Reading a minibinder interface, change by change

The target is a VRR-NUC domain-containing protein from Alphaproteobacteria, possibly just one domain of it: MLKLRPELAASTAARKARSKGSPEDRLHRAVASYLSLALHDDECLWWHCPNGEYRSPKTAAKLKAFGVRPGVPDICLILPGGTAGFIELKAEKGVLSPTQKAFSLRSNSIGAKWAVCRSLEEVAITLNNWGVPLHATLFNNQICKRLA

The starting design is a 63-residue minibinder: QKFSIKERQILAAIAANLMNQAAKSKDPKELEKIYDEAKKLFPGSEKAQEAIEDIYEYLIHKN

Structure prediction before any mutation:
Amino acid sequence: MLKLRPELAASTAARKARSKGSPEDRLHRAVASYLSLALHDDECLWWHCPNGEYRSPKTAAKLKAFGVRPGVPDICLILPGGTAGFIELKAEKGVLSPTQKAFSLRSNSIGAKWAVCRSLEEVAITLNNWGVPLHATLFNNQICKRLA
Amino acid sequence: QKFSIKERQILAAIAANLMNQAAKSKDPKELEKIYDEAKKLFPGSEKAQEAIEDIYEYLIHKN
Repeated sequence: MLKLRPELAASTAARKARSKGSPEDRLHRAVASYLSLALHDDECLWWHCPNGEYRSPKTAAKLKAFGVRPGVPDICLILPGGTAGFIELKAEKGVLSPTQKAFSLRSNSIGAKWAVCRSLEEVAITLNNWGVPLHATLFNNQICKRLA
Repeated sequence: QKFSIKERQILAAIAANLMNQAAKSKDPKELEKIYDEAKKLFPGSEKAQEAIEDIYEYLIHKN
């Protein structure tokens, strides 16, 4: 665990307005920033599926009529070769909902790649294991070996 | 997306540096040194600094 010194705390106060939010929110921001740097669109396309926003009953009914599916992971990808990939981001002790579990089982049975990741390192390792070229790692082997 | 090819390459190297340093050692001084030096490379680019900051803030506060 990294610990802040008093000088770091004073410097961090200005940055704290930017880093506001839960640990899971910080993970989401880090993952989005990392992927924007590490992935080239012609090798791997990705996007965030906005699943958790408040919706009025009217909007919720409209989205349901348009086929919104509960349990779609936070990060959706088109992997090299065209295979679908999905990454659910969870805080360290977060659990999968029933709809998230159902999505994982169905997507896996169809041949898509699915994972739950609880850290930026796990995202990088997962993508490397899926064959995605990562342009933000100095030594892929070092990060990948930490999973084993 | 909004970065030139050269900016993206430099930012990607910085991100990798931060991640590798955090995996190697939990010393917050080494992470802050990388972060502070990286911000100097992009003094007029809020987007570049935000991308580095998102990764740094996650790493410095990770348990």

The site centres on a target helix bearing Ala30, Ser33, Tyr34 and Leu37, with Leu120 and Ala136 nearby. The binder meets it with helix 1 (including positions 5 to 23) and helix 3 (including 49 to 62), while helix 2 (including 32 to 39) makes little contact. All structures and binding effects here are model predictions, not experimental findings.

Each candidate alters the working design, the best so far. Changed residues always belong to the binder, and the partners they touch to the target.

Candidate 1. Problem: Does proline in place of both Glu32 and Tyr35 disrupt association with the target? Solution: Yes, predicted association is disrupted. Neither position had a firm contact, but proline lacks the backbone NH that a helix needs. Distortion of helix 2 may explain why the binder shifts and its Ile55 leaves the target's Tyr34.

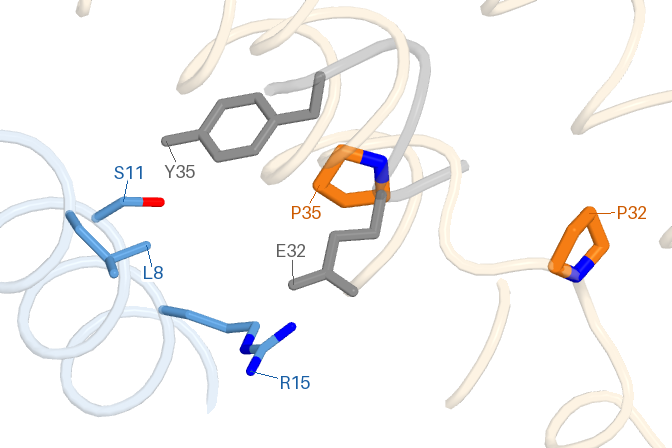
Prolines at 32 and 35 near target Ser11 and Arg15, with old side chains gray, new ones orange and target residues blue. Only one of the repeated predictions is pictured each time, with dashes for its possible hydrogen bonds; the description keeps to bonds found in a majority of the models.

Candidate 2. Problem: Is a variant with leucine in place of Ala12 and arginine in place of Tyr35 likely to gain or lose affinity? Solution: It is predicted to lose affinity. Leu12 trades Ala136 for Tyr34, Leu37, Ala38 and His135, while Arg35 finds no partner. The binder moves and its Met19 and Ile55 lose Tyr34, which may outweigh the new packing.

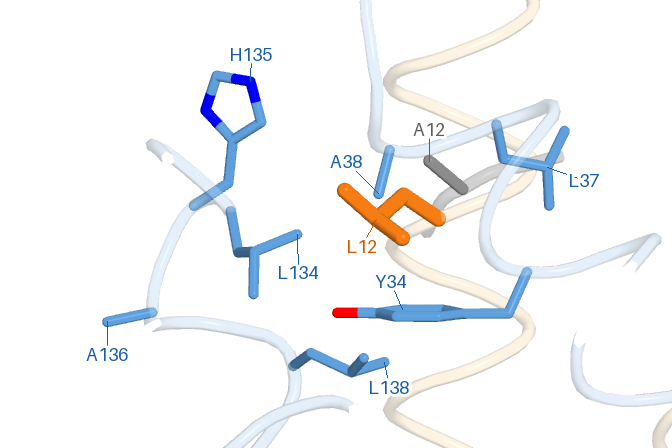
Leucine in place of Ala12, with target Tyr34, Leu37 and His135.

Candidate 3. Problem: Is complex formation favoured or disfavoured by aspartate in place of Ala23 and valine in place of Ile55? Solution: Strongly disfavoured in the prediction. Ala23 grazed Arg146 and Ile55 rested on Tyr34. Shorter valine might weaken that packing, but no reliable pose emerges to show it.

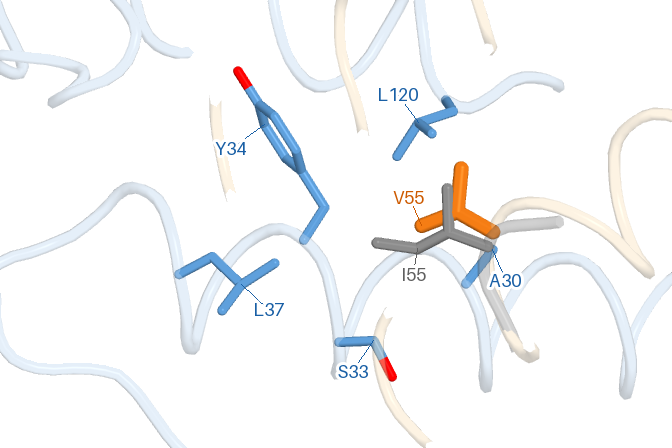
Valine in place of Ile55, with target Tyr34 and Leu37.

Candidate 4. Problem: Does valine in place of the loop residue Lys26, with tryptophan in place of Ile60, disrupt association? Solution: Yes, modelled association is severely disrupted. The binder shifts, but neither position has a lasting partner before or after, so contacts do not explain the loss.

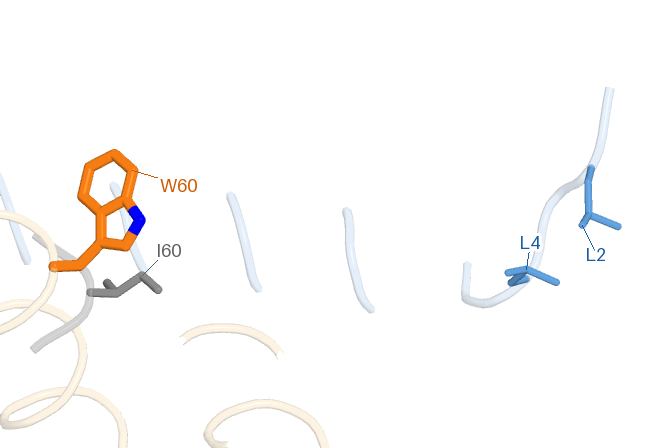
Tryptophan in place of Ile60, with target Leu2 and Leu4.

Candidate 5. Problem: Assess whether phenylalanine in place of Leu11 and glycine in place of Ala12 are likely to raise or lower affinity. Solution: Expected affinity falls sharply. Phe11 keeps Leu37, but Gly12 only brushes Ala136 and may loosen the helix. In the shifted pose, binder Tyr58 loses its hydrogen bond to the Leu120 backbone.

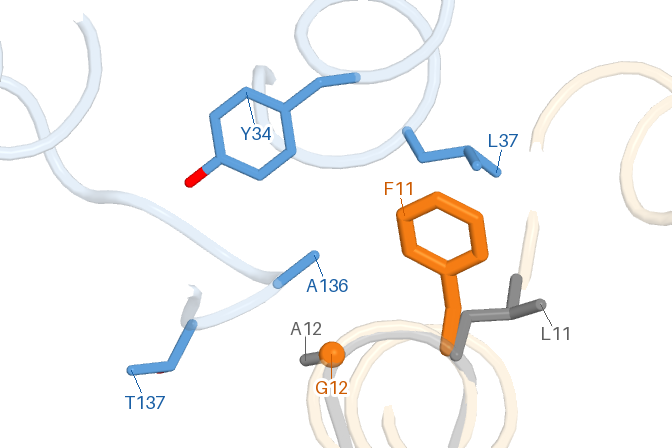
Phe11 and Gly12 near target Leu37 and Ala136, with the old binder laid onto the new pose.

Candidate 6. Problem: Is the complex favoured or disfavoured by tryptophan in place of Asp54 and tyrosine in place of His61? Solution: Disfavoured, the model predicts. Trp54 lies against Lys20 and Arg29 but forfeits aspartate's salt bridge to Arg18 and hydrogen bond to Ser33. Tyr61 loses histidine's contact with Arg26. Bulk seems a poor trade along this polar edge.

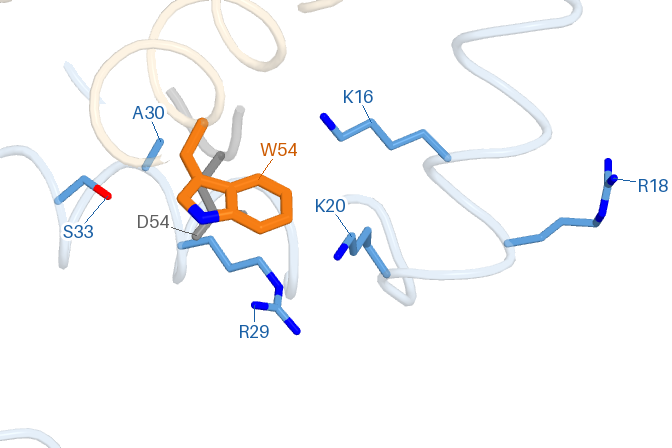
Tryptophan in place of Asp54, with target Lys20, Arg29 and Ser33.

Candidate 7. Problem: Does isoleucine in place of Ala51, with asparagine in place of Asp54, disrupt association? Solution: No, predicted association is promoted, and this becomes the working design. Alanine hardly reached Ser33, whereas Ile51 packs against Ser33 and Leu37, plausibly burying more nonpolar surface. Asn54 gives up the Arg18 salt bridge but keeps Arg29 and the Ser33 hydrogen bond as the binder resettles.

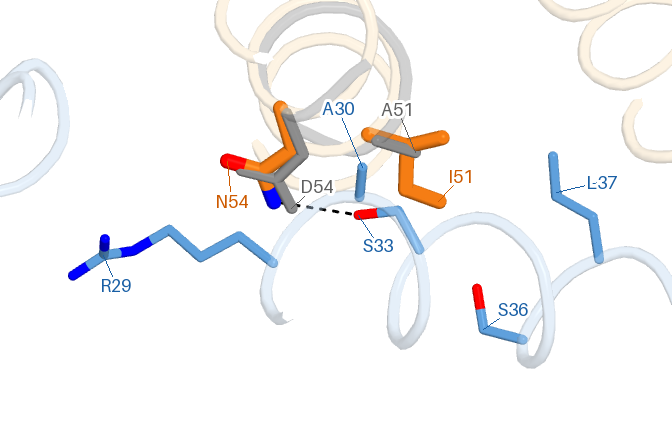
Ile51 and Asn54 near target Arg29, Ser33 and Leu37, with the old binder laid onto the new pose.

Candidate 8. Problem: Is affinity likely to rise or fall with glutamate in place of Ile5, lysine in place of Arg8, leucine in place of Ala12 and glycine in place of His61? Solution: Predicted affinity rises, and all four changes enter the working design. Glu5 hydrogen-bonds to His40, unlike isoleucine. Lys8 exchanges arginine's hydrogen bonds for packing on Leu37, and Gly61 nearly releases Arg26. Leu12 keeps Ala136 and adds Tyr34 and Leu37, while binder Gln9 gains a bond to the His135 backbone. Leu12 also appeared in candidate 2, so its value may depend on its company.

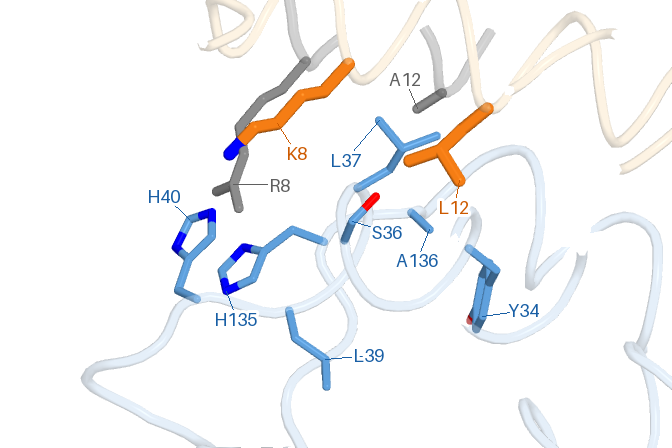
Lys8 and Leu12, with target Tyr34, Leu37, His40 and Ala136.

Candidate 9. Problem: Is complex formation favoured or disfavoured by methionine in place of Lys8, glutamine in place of Ala23, tryptophan in place of Ile55 and phenylalanine in place of Tyr58? Solution: Heavily disfavoured in the model. Gln23 bonds to Glu121 and Trp55 to the Ala30 backbone, but Met8 scarcely holds Leu37. Phe58 lacks the hydroxyl that bonded to the Leu120 backbone, a plausible cost.

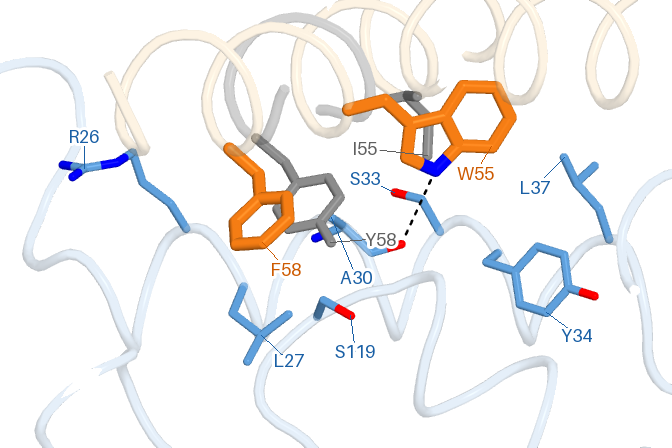
Trp55 and Phe58, with target Leu27, Ala30 and Leu37.

Candidate 10. Problem: Is association disrupted by arginine in place of Ala13, leucine in place of Glu53, and phenylalanine in place of both Glu57 and Tyr58? Solution: Yes, severely, by prediction. Arg13 and Leu53 contribute little contact, and Phe57 moves from Lys20 to Arg15 and Arg18. The Leu120 hydrogen bond disappears again, and removing acids may also suit this basic region poorly.

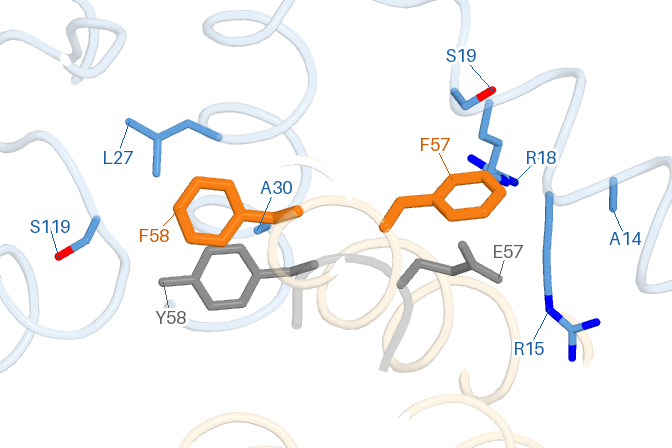
Phe57 and Phe58, with target Arg15, Arg18 and Leu27.

Candidate 11. Problem: Is a variant with histidine in place of Gln49 and aspartate in place of Glu57 likely to gain or lose affinity? Solution: Likely neither; predicted affinity holds, and the working design stays. Position 49 has no partner either way. Asp57 keeps its charge but slips off Lys20, suggesting that this packing is dispensable.

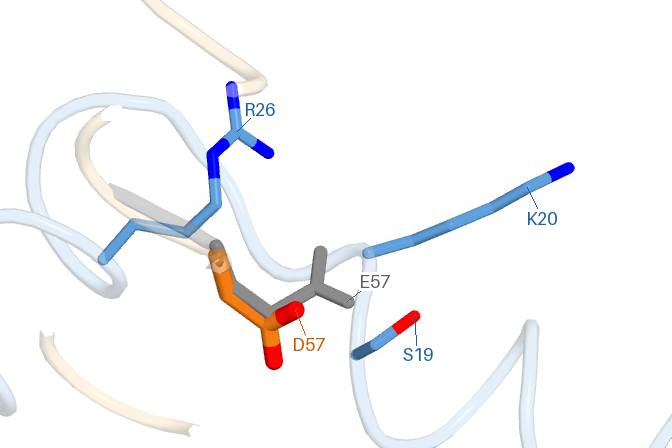
Aspartate in place of Glu57, with target Ser19, Lys20 and Arg26.

Candidate 12. Problem: Is the complex favoured or disfavoured by tyrosine in place of Leu12, valine in place of Ile51, phenylalanine in place of Tyr58 and arginine in place of Lys62? Solution: Strongly disfavoured, as computed. Tyr12 adds a hydrogen bond to Tyr34, Val51 keeps isoleucine's partners, and Arg62 forms a salt bridge with Glu121. Yet binder positions 9 and 58 lose their bonds to the target backbone, which may matter more.

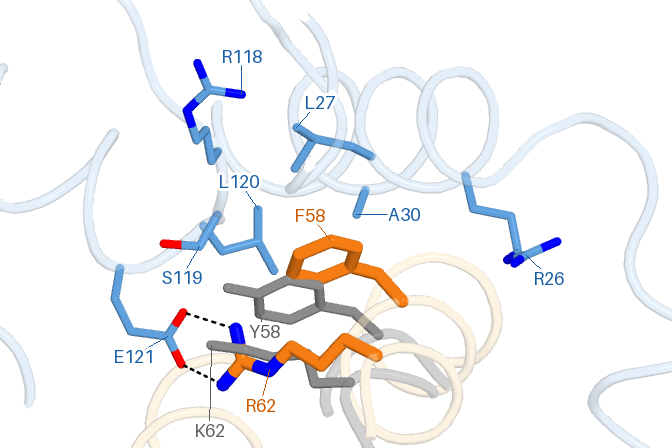
Phe58 and Arg62, with target Leu120 and Glu121.

Candidate 13. Problem: Is association disrupted by alanine in place of Glu5, lysine in place of Ala16, glutamine in place of Glu53 and phenylalanine in place of Ile55? Solution: No, modelled association is essentially unaffected, and nothing is adopted. Ala5 drops His40, Lys16 trades Phe139 for Leu138, and Gln53 touches nothing steadily. Phe55 leaves Ala30 to cover Ser33, Tyr34, Leu37 and Leu120, perhaps offsetting the losses.

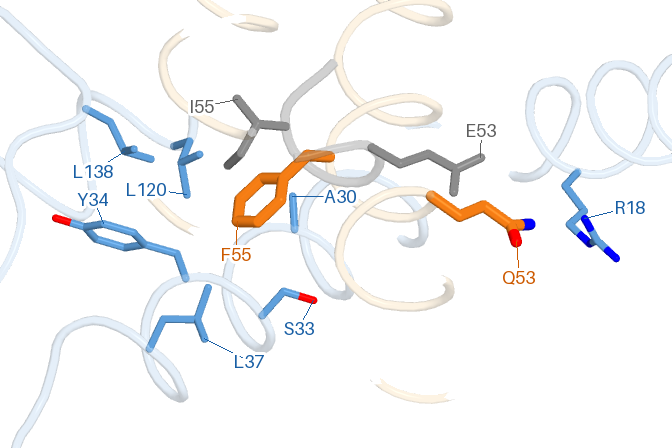
Gln53 and Phe55, with target Arg18, Tyr34, Leu37 and Leu120.

Candidate 14. Problem: Assess the likely effect on affinity of methionine in place of Leu11, valine in place of Ala15, glutamine in place of Glu57 and phenylalanine in place of Tyr58. Solution: A loss is predicted. Met11 retains Leu37, but Val15 loses Phe139 and Gln57 swaps Lys20 for Ser19. Phe58 still packs on Arg26, Leu27 and Ala30, but releases Leu120.

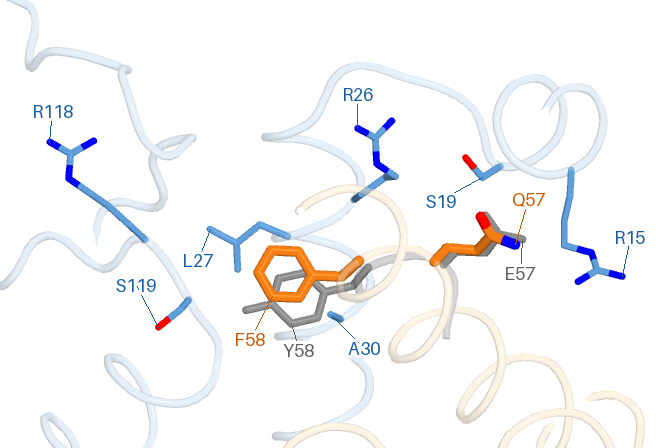
Gln57 and Phe58, with target Ser19, Arg26 and Leu27.

Candidate 15. Problem: Is complex formation favoured or disfavoured by glutamine in place of Glu5, isoleucine in place of Leu11, leucine in place of Ala13 and phenylalanine in place of Tyr58? Solution: Greatly disfavoured in the prediction. Ile11 keeps Leu37, Leu13 finds no partner, and Gln5 merely grazes His40. The binder shifts, losing the bonds to the Leu120 and His135 backbones that probably help position its helices.

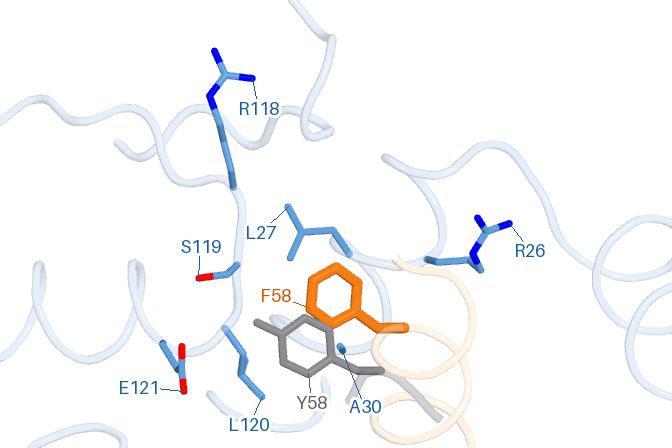
Phenylalanine in place of Tyr58, with target Leu27, Ser119 and Leu120.

Candidate 16. Problem: Is association disrupted by aspartate in place of Glu5, glutamate in place of Leu11, and glutamine in place of both Glu53 and Glu57? Solution: Yes, predicted association suffers badly. Gln57 bonds to Ser19 and Gln53 has no partner, but Asp5 misses His40 and Glu11 abandons Leu37. Binder Lys8, Gln9 and Leu12 also lose contacts, suggesting that a charge beside nonpolar Leu37 unseats helix 1.

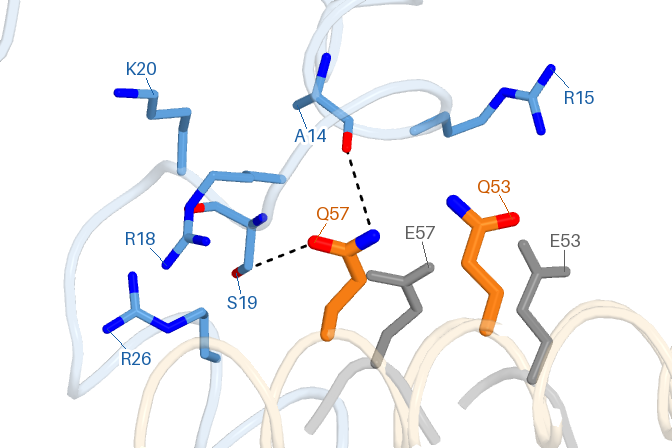
Gln53 and Gln57, with target Arg18, Ser19 and Lys20.

Candidate 17. Problem: Is affinity likely to rise or fall with leucine in place of the loop residue Phe3, serine in place of Lys8, tryptophan in place of Asn20 and aspartate in place of Glu57? Solution: Expected affinity falls steeply. Position 3 still only skims Leu37, short Ser8 hardly reaches it, and Trp20 loses asparagine's hydrogen bond to Gln142. Asp57 was tolerated in candidate 11, so the helix 1 losses are likelier causes.

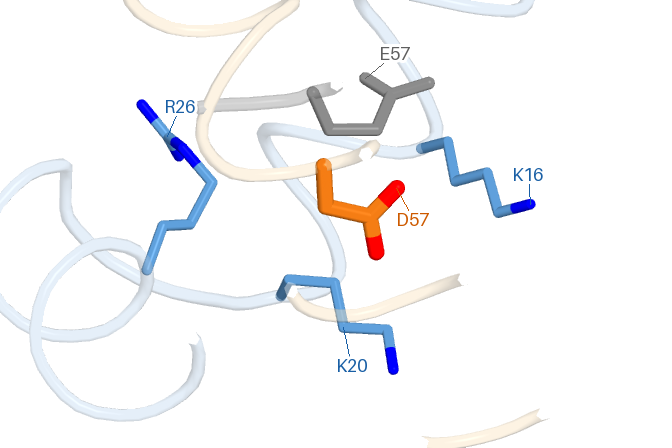
Aspartate in place of Glu57, with target Lys16, Lys20 and Arg26.

Candidate 18. Problem: Is the complex favoured or disfavoured by serine in place of Ala16 and arginine in place of Tyr35? Solution: Neither; modelled formation is about the same, and the working design stands. Ser16 lets go of Phe139, apparently at little cost, and position 35 stays clear of the target.

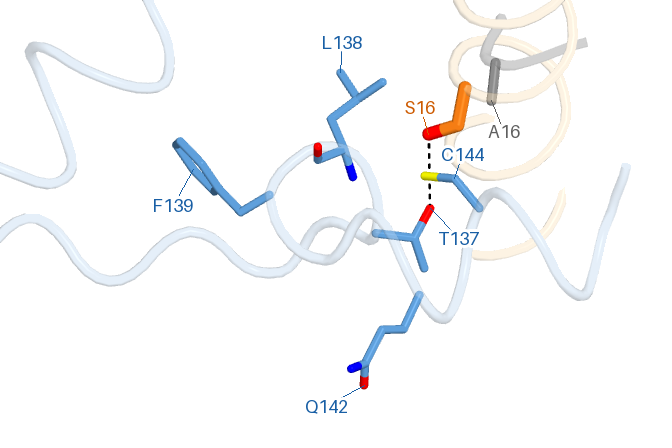
Serine in place of Ala16, with target Leu138 and Phe139.

Candidate 19. Problem: Is association disrupted by valine in place of Gln9, serine in place of Ala23, tyrosine in place of Glu57 and arginine in place of Tyr58? Solution: Yes, predicted association is severely disrupted. No trustworthy pose results, so the new contacts are unknown. Valine cannot supply glutamine's side-chain hydrogen bond to His135, and arginine would put a charge where tyrosine's ring met Leu27 and Leu120.

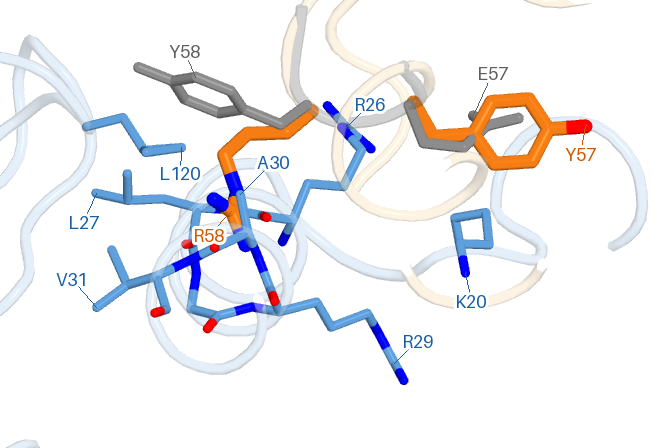
Tyr57 and Arg58 near target Lys20, Leu27 and Leu120, with the variant laid onto the earlier design's pose.

The best design is candidate 8, which carries the changes from candidate 7 and has a confidently modelled interface, with predicted binding far better than the start's: QKFSEKEKQILLAIAANLMNQAAKSKDPKELEKIYDEAKKLFPGSEKAQEIIENIYEYLIGKN

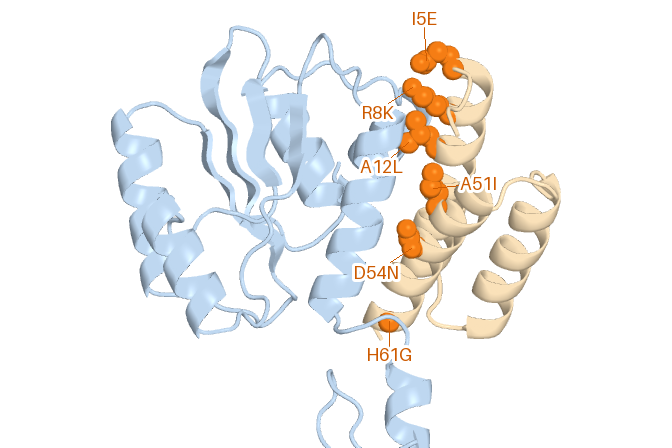
The final complex, target pale blue and binder pale orange, with side chains that differ from the start as orange spheres.

The predictions favour nonpolar cover for the target's Tyr34 and Leu37, supplied by binder Leu11, Leu12 and Ile51 and the aliphatic stem of Lys8. They also favour tyrosine at 58, with its ring on Leu27 and Ala30 and its hydroxyl at the Leu120 backbone. Every candidate replacing it fared worse, although none changed it alone. Polar side chains suit the surrounding positions: Asn54 for the target's Ser33, Gln9 for the His135 backbone and Asn20 for Gln142.

Binder positions 16, 35 and 49 appear more forgiving. The predictions argue against helical prolines, glycine at 12, a charge at 11, tryptophan at 54, and adding contacts at the expense of hydrogen bonds to the target's backbone. Because changes always came in groups, each of these preferences remains an inference.